Engineer: The target is glutaredoxin, with this sequence: MKAVVYSRDNCQWCDRVRQLFKSVDIKYIEYKYGVDYTKQEFQQEFGCDATFPQIQIDNKHIGGCKDTLHYLKTKNLI

The starting minibinder is: QVTEEDLAQAMRILRRALVGDEDDRKLALALMRRIIRLIVRFKKQKKKNGKGLSKKEKSLIKRMINVMLKVAKFHGFSKKEIEKIFSEL

Modelled complex:
């Protein structure tokens, strides 16, 4: 199981997702707003109302931090 | 003819590439090589038309290179392998 994280600086929910993935030993690649993608690219991918972070697992868009917690619970990983 | 939209599409695919096993490593390498060829062709087209890259085009290409470096590092490519992969740029 591998994850992609779209994050930004000064993001408490991004910190929680990093801690979550480390605690369950899920490897992830992290793309940072302003370095790896623009606001336009983010909105094109996730919608104009999307918030940070956005998570993908095994090429499936999961959502934000709460959605990721729910998904991992359904997989009995937490 | 390679367009800015072709580069943007390739960038979206690269960002979604799954990471971390043997098949994903081979897929990532093939995709990065394809993207590098697109960038080279795009730059060549701009030079042939007597035009430099715009600020927006330079920024897009820089972001593509940054993402490819992250993908390569995640898949365990060595510094020497990365240098070889990016040698055309």
């Amino acid at each position: 199981m591998k994850a992609v994280v779209y994050s930004r600086d000064n993001c408490q929910w991004c910190d929680r997702v990093r801690q979550l993935f480390k605690s369950v030993d899920i490897k992830y690649i992290e793309y940072k707003y302003g370095v790896d993608y623009t606001k336009q690219e983010f909105q094109q991918e996730f919608g104009c109302d999307a918030t940070f972070p956005q998570i993908q697992i095994d090429n499936k868009h999961i959502g934000g931090c709460k959605d990721t917690l729910h998904y991992l619970k359904t997989k009995n990983l937490i | 003819q390679v367009t800015e939209e072709d580069l943007a599409q390739a960038m979206r695919i690269l960002r979604r590439a799954l990471v971390g096993d043997e098949d994903d490593r081979k897929l990532a390498l093939a995709l990065m090589r394809r993207i590098i060829r697109l960038i080279v062709r795009f730059k060549k087209q701009k030079k042939k038309n007597g035009k430099g890259l715009s600020k927006k085009e330079k920024s897009l290409i820089k972001r593509m290179i940054n993402v490819m470096l992250k993908v390569a590092k995640f898949h365990g490519f060595s510094k020497k392998e990365i240098e070889k992969i990016f040698s055309e740029l």

Analyst: All structures here are modeled, and their effects on binding are estimates that no experiment has tested.

Engineer: The first design has R15Q, N66Q and V71Q. R15, in binder helix 1, lies against target Y6 and Y31, hydrogen bonding to Y6 and, through a backbone contact, to Y31. In helix 3, N66 grazes target V35 and D36, and V71 grazes I29 and Y31. What happens?

Analyst: Predicted affinity is lower. Q15 still touches both tyrosines but loses the hydrogen bonds, and binder K70 leaves target I29. Q66 bonds to the target's V35 backbone and Q71 to Y31, which apparently does not compensate.

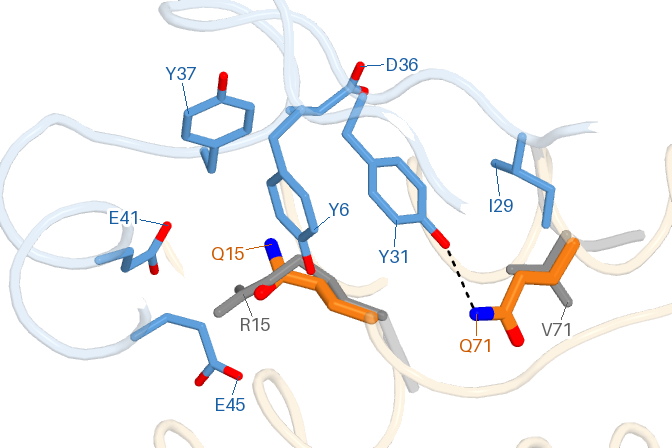
R15Q and V71Q near target Y6, I29 and Y31, with old side chains gray, new ones orange and target residues blue. Dashes in these pictures mark polar contacts in a single prediction; the description keeps to bonds found in a majority of the models.

Engineer: What about Q1N with V19E? Q1 has no stable target contact, and V19, in helix 1, just reaches target K2.

Analyst: That underperforms the starting design in silico. N1 stays free, while E19 brushes target D58 and N59. A carboxylate near D58 may be repelled.

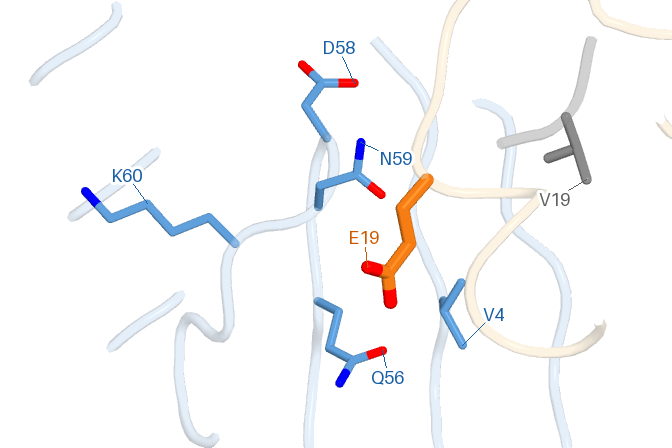
V19E near target V4, Q56, D58 and N59, with the old binder laid onto the new pose.

Engineer: And R15M with R63D? R15 holds the two target tyrosines. R63, in helix 3, rests against target D36, Y37 and T38 and forms a salt bridge with E41.

Analyst: Predicted affinity is far lower, and the binder has no reliable placement. Methionine lacks arginine's hydrogen-bonding tip, and aspartate would bring negative charge to an acidic patch, so either could be responsible.

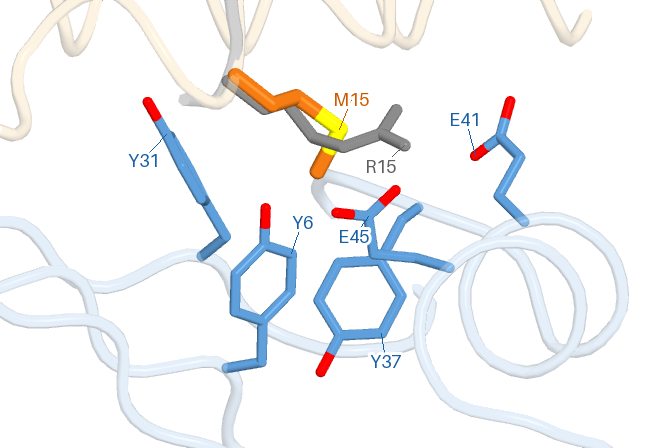
R15M with target Y6, Y31, Y37, E41 and E45.

Engineer: Suppose those same arginines become lysines, R15K and R63K, along with L60A. L60, in helix 3, only skims target E41.

Analyst: This scores far below the start. K15 touches target Y31 and bonds to the D36 backbone but loses Y6. K63 merely grazes G34 and V35, with no bridge to E41. A60 makes no contact, and binder V67 leaves Y31. Charge alone seems insufficient; arginine's flat, branched tip probably matters.

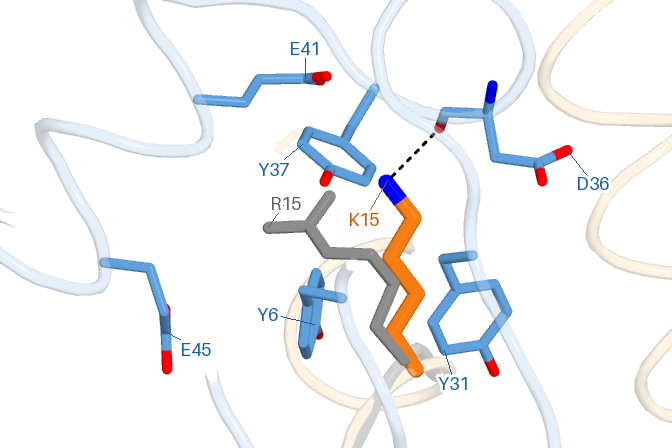
R15K with target Y6, Y31, D36 and Y37.

Engineer: Next come R16Q, V67L and F74H. R16, in helix 1, pairs with target E45. In helix 3, V67 contacts target Y31 and D36, and F74 lies across K27, Y28 and I29.

Analyst: They are predicted to impair binding severely, and the complex is too uncertain to read contacts from. Losing the salt bridge, crowding position 67 or making the ring at 74 more polar could each contribute.

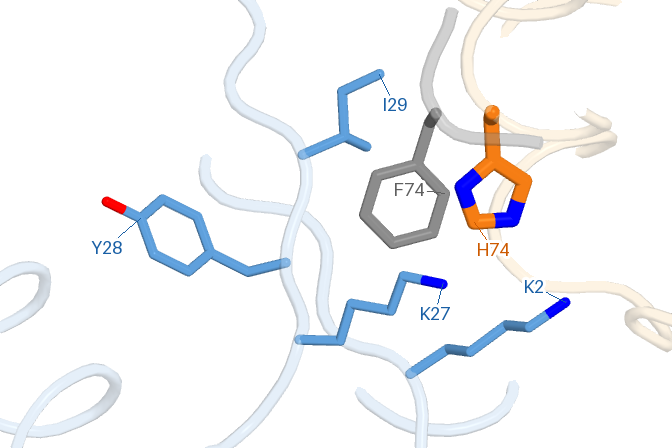
F74H with target K2, K27, Y28 and I29.

Engineer: How about R16E, G20Y and R63Y? The arginines bridge to target E45 and E41, and G20, in the loop after helix 1, lightly touches target K2.

Analyst: The set is expected to hurt badly, again with no dependable binding mode. Both salt bridges become impossible and E16 would face a like charge, which may be explanation enough without Y20.

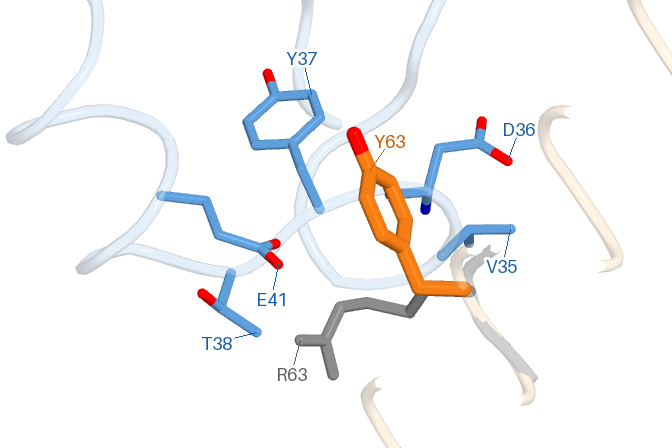
R63Y with target V35, D36, Y37, T38 and E41.

Engineer: Now D24S and F74M. Loop residue D24 has no lasting contact, and F74 covers target K27 through I29.

Analyst: Predicted affinity is lower. M74 retains those neighbors and adds target K2, which S24 also brushes. The contacts don't explain the drop, though a flexible chain may fill this site less well than a ring.

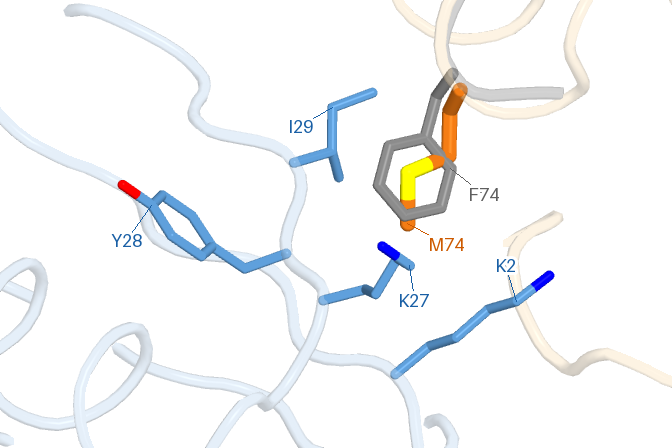
F74M with target K2, K27, Y28 and I29.

Engineer: What do L18P, N66S and F74Y do? L18, in helix 1, grazes target N59, N66 grazes V35 and D36, and F74 sits on K27 through I29.

Analyst: They outperform the start in silico, and this becomes the working design. P18 settles against target I29, and S66 hydrogen bonds to D36. Y74 keeps the ring's contacts and adds a backbone hydrogen bond with K27, while binder R15 gains a salt bridge to E45. Proline usually strains a helix, but may be tolerated this near its end. The credit can't be divided among the mutations.

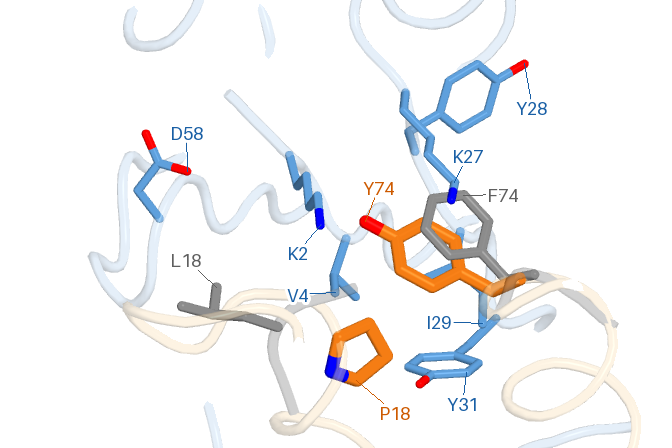
F74Y and L18P with target K2, V4, K27, Y28, I29 and Y31.

Engineer: From there, take M11Q, R63Y and Y74F. M11, in helix 1, skims target D36. R63 spans V35 through T38 and bridges to E41, and Y74 holds K27 through I29.

Analyst: That scores far below the working design, with no trustworthy placement. Phenylalanine at 74 was compatible with the starting complex, so I suspect R63Y most, although it isn't isolated.

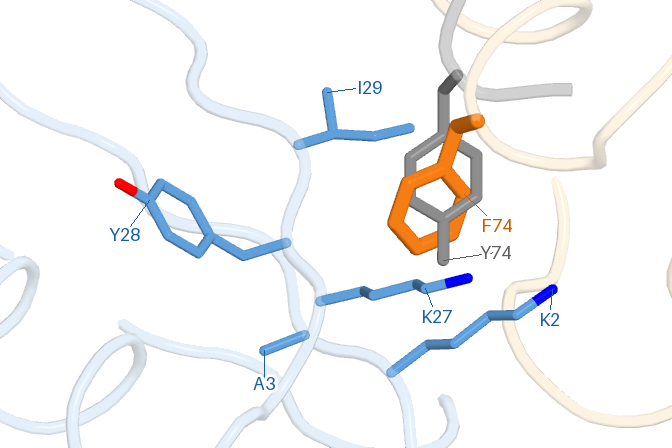
Y74F with target K2, A3, K27, Y28 and I29.

Engineer: And V19L with A28V? V19 now rests against target K2 and A3, while A28, in binder helix 2, has no stable contact.

Analyst: The pair is predicted to improve binding, and both carry forward into the working design. L19 reaches target A3, V4, Q56 and I57, and binder G20 gains a backbone hydrogen bond with K2. V28 remains off the interface, so the likelier cause is the longer hydrophobic side chain covering more of the target's strands.

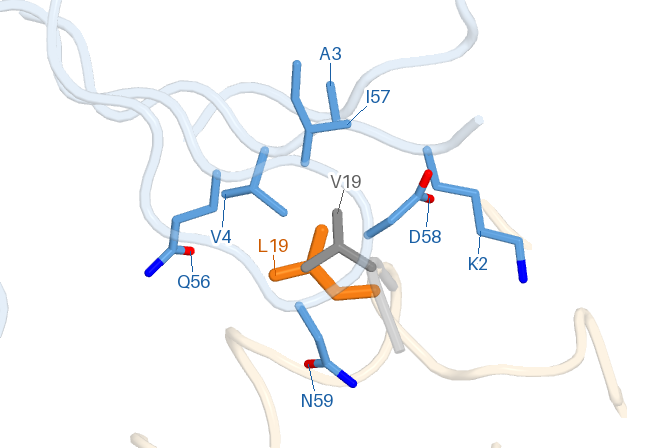
V19L with target A3, V4, Q56 and I57.

Engineer: What about L14F, R15Q and E22K? L14, in helix 1, grazes target Y31, R15 bonds with Y6 and Y31, and loop residue E22 grazes K2.

Analyst: Predicted affinity is much lower. Q15 keeps only a contact with target Y31, and F14 and K22 have no stable partner. Binder P18 also loses I29, and L19 loses A3 and Q56, suggesting that helix 1 sits less snugly.

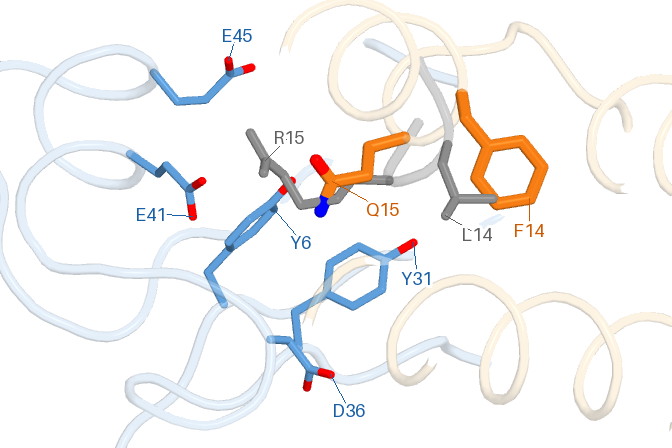
R15Q and L14F with target Y6, Y31 and D36.

Engineer: Then L19E and Y74Q? L19 covers target A3, V4, Q56 and I57, and Y74 covers K27 through I29.

Analyst: They underperform by a wide margin in silico. E19 lies near the like charge of target D58, Q74 keeps only I29, and binder P18 loses I29. As with V19E, an acid at 19 looks mismatched, and the missing ring probably adds to the cost.

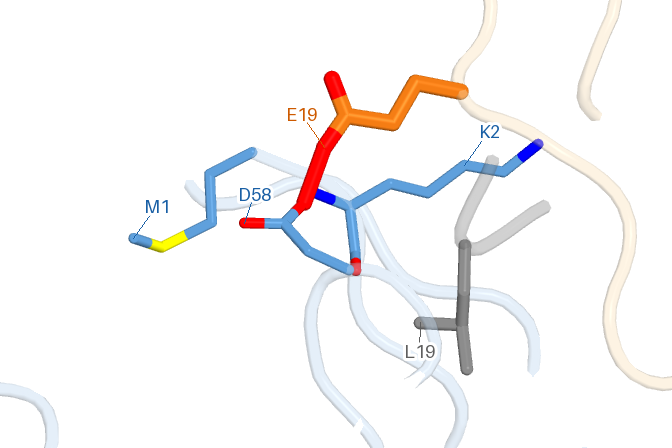
L19E with target M1, K2 and D58, with the old binder laid onto the new pose.

Engineer: Consider R15G, K70E and V71F. R15 holds the target tyrosines. K70, in helix 3, touches target I29, bonds to the E30 backbone and forms a salt bridge with D36. V71 skims I29 and Y31.

Analyst: These are expected to hurt greatly, and the model cannot place the binder with confidence. Glycine removes the side chain at 15 altogether, and E70 would probably repel D36. The effect of F71 can't be separated out.

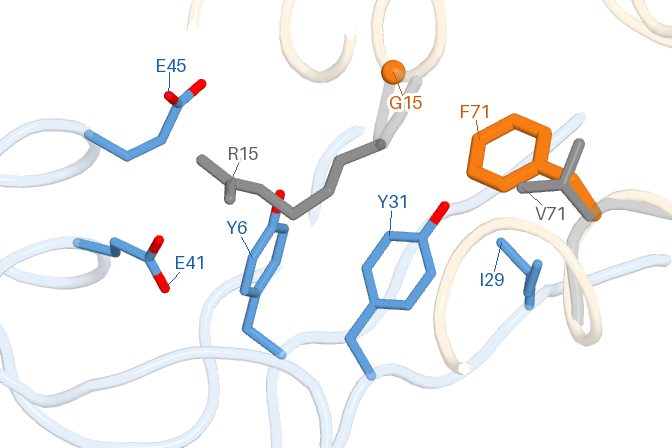
R15G and V71F with target Y6, I29 and Y31, with the variant laid onto the earlier design's pose.

Engineer: How do G20Q and V71W fare? G20 has its backbone hydrogen bond with target K2, and V71 lightly touches I29 and Y31.

Analyst: They score below the working design. W71 hydrogen bonds to target Y31 and binder R15 gains a bridge to E41, but Q20 loses the K2 bond and only brushes N59. Binder L19 also leaves I57, and K70 leaves I29. The bulky tryptophan may be shifting the fit.

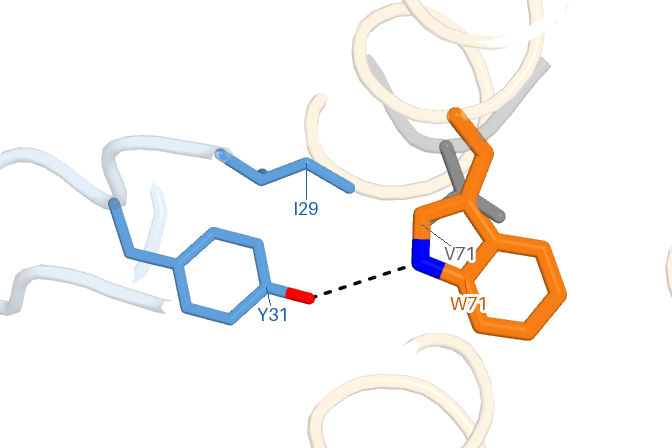
V71W with target I29 and Y31.

Engineer: What if G20Q comes with L7V and M64G? G20 bonds with target K2, and neither L7 in helix 1 nor M64 in helix 3 has a steady contact.

Analyst: Predicted affinity is higher, making this the working design. Q20 keeps the backbone bond, while V7 and G64 stay off the target. Elsewhere, binder R12 gains a salt bridge to target E45, L19 a backbone hydrogen bond with N59, and V71 a firmer contact with Y31, though V67 loses Y31 and K70 loses I29. The benefit seems indirect, perhaps from the helices resettling. Q20 is evidently tolerated, which points toward W71 in the previous design.

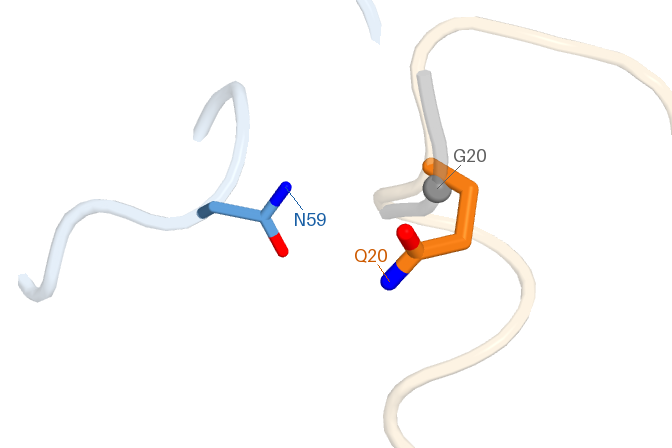
G20Q with target N59.

Engineer: Next are D24A, Y74S and H75F. D24 and helix 3 residue H75 have no stable contacts, while Y74 lies on target K27 through I29 and bonds with K27.

Analyst: They are predicted to impair binding sharply. S74 hydrogen bonds to target K2 and keeps I29, but gives up K27 and Y28. A24 and F75 find no partner. Binder Q20 gains contacts with K2 and D58, and V67 regains Y31, yet R12 loses its bridge and R15 its tyrosine hydrogen bonds. Serine is probably too small to replace the ring.

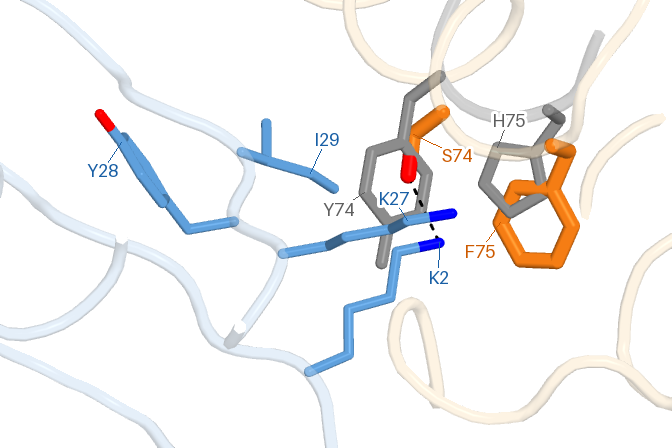
Y74S and H75F with target K2, K27, Y28 and I29.

Engineer: And Y74S paired with P18A? Both old residues touch target I29, and Y74 also holds K27 and Y28.

Analyst: This underperforms the working design in silico. S74 again bonds to target K2 and retains only I29 of its old neighbors, while A18 just grazes K2, V4, I29 and Y31. Binder L19 loses I57 and its N59 bond, and V71 loses Y31. Smaller side chains likely leave this surface poorly covered.

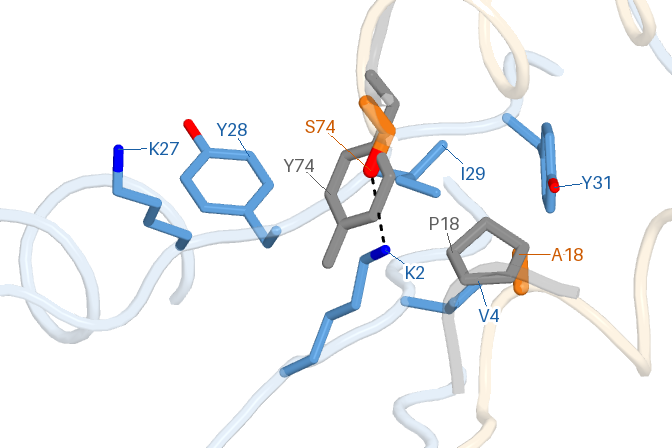
Y74S and P18A with target K27, Y28, I29 and Y31.

Engineer: What about Q20N and K70N? Q20 has the backbone bond with target K2. K70 bonds to the E30 backbone and lies against D36, forming a salt bridge.

Analyst: Predicted affinity falls far below that of the working design. N70 touches target I29 and hydrogen bonds to D36 and the E30 backbone, but cannot form a salt bridge. N20 only brushes K2 and D58, and binder L19 loses its N59 bond. Both the lost charge and the loosened loop may matter.

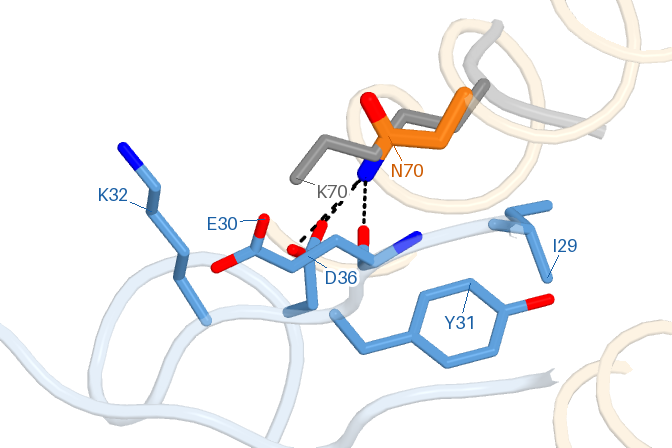
K70N with target I29, E30, Y31, K32 and D36.

Engineer: Which design is best overall?

Analyst: The one combining L7V, L18P, V19L, G20Q, A28V, M64G, N66S and F74Y. It far outperforms the start in silico, with a confidently modeled interface.

Its sequence is: QVTEEDVAQAMRILRRAPLQDEDDRKLVLALMRRIIRLIVRFKKQKKKNGKGLSKKEKSLIKRGISVMLKVAKYHGFSKKEIEKIFSEL

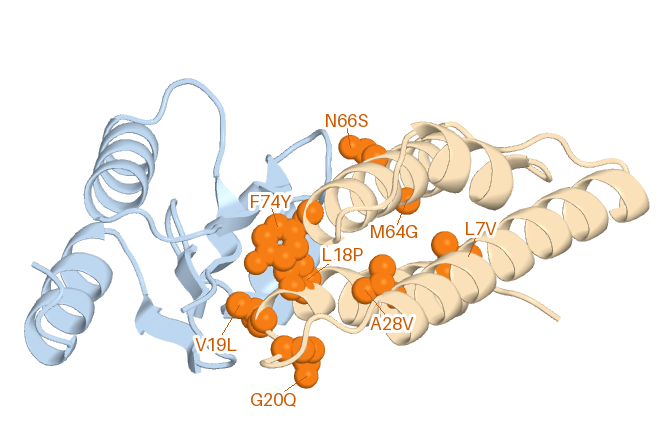
The whole final complex, with the target pale blue, the binder pale orange and side chains that differ from the start as orange spheres.

Engineer: So what does this target want from a binder?

Analyst: The predictions favor positive side chains facing its acidic residues: binder R12 and R16 at E45, R63 at E41, and K70 at D36. They favor arginine specifically at 63, and at 15, where it lies against and hydrogen bonds with target Y6 and Y31.

On the target's strands, they favor nonpolar coverage: leucine at 19 over A3, V4, Q56 and I57, proline at 18 against I29, and an aromatic ring at 74, tyrosine in the best design, across K27 through I29. Compact binder residues S66, V67 and V71 fit around target D36 and Y31, and the loop at Q20 and D21 makes backbone hydrogen bonds with K2.

The predictions disfavor acids at 16, 19, 63 and 70, lysine in place of R15 and R63, larger side chains at 71, and losing the ring at 74. A new hydrogen bond often fails to offset a lost salt bridge or lost packing. Because every design changes several residues, these preferences for individual positions remain inferences.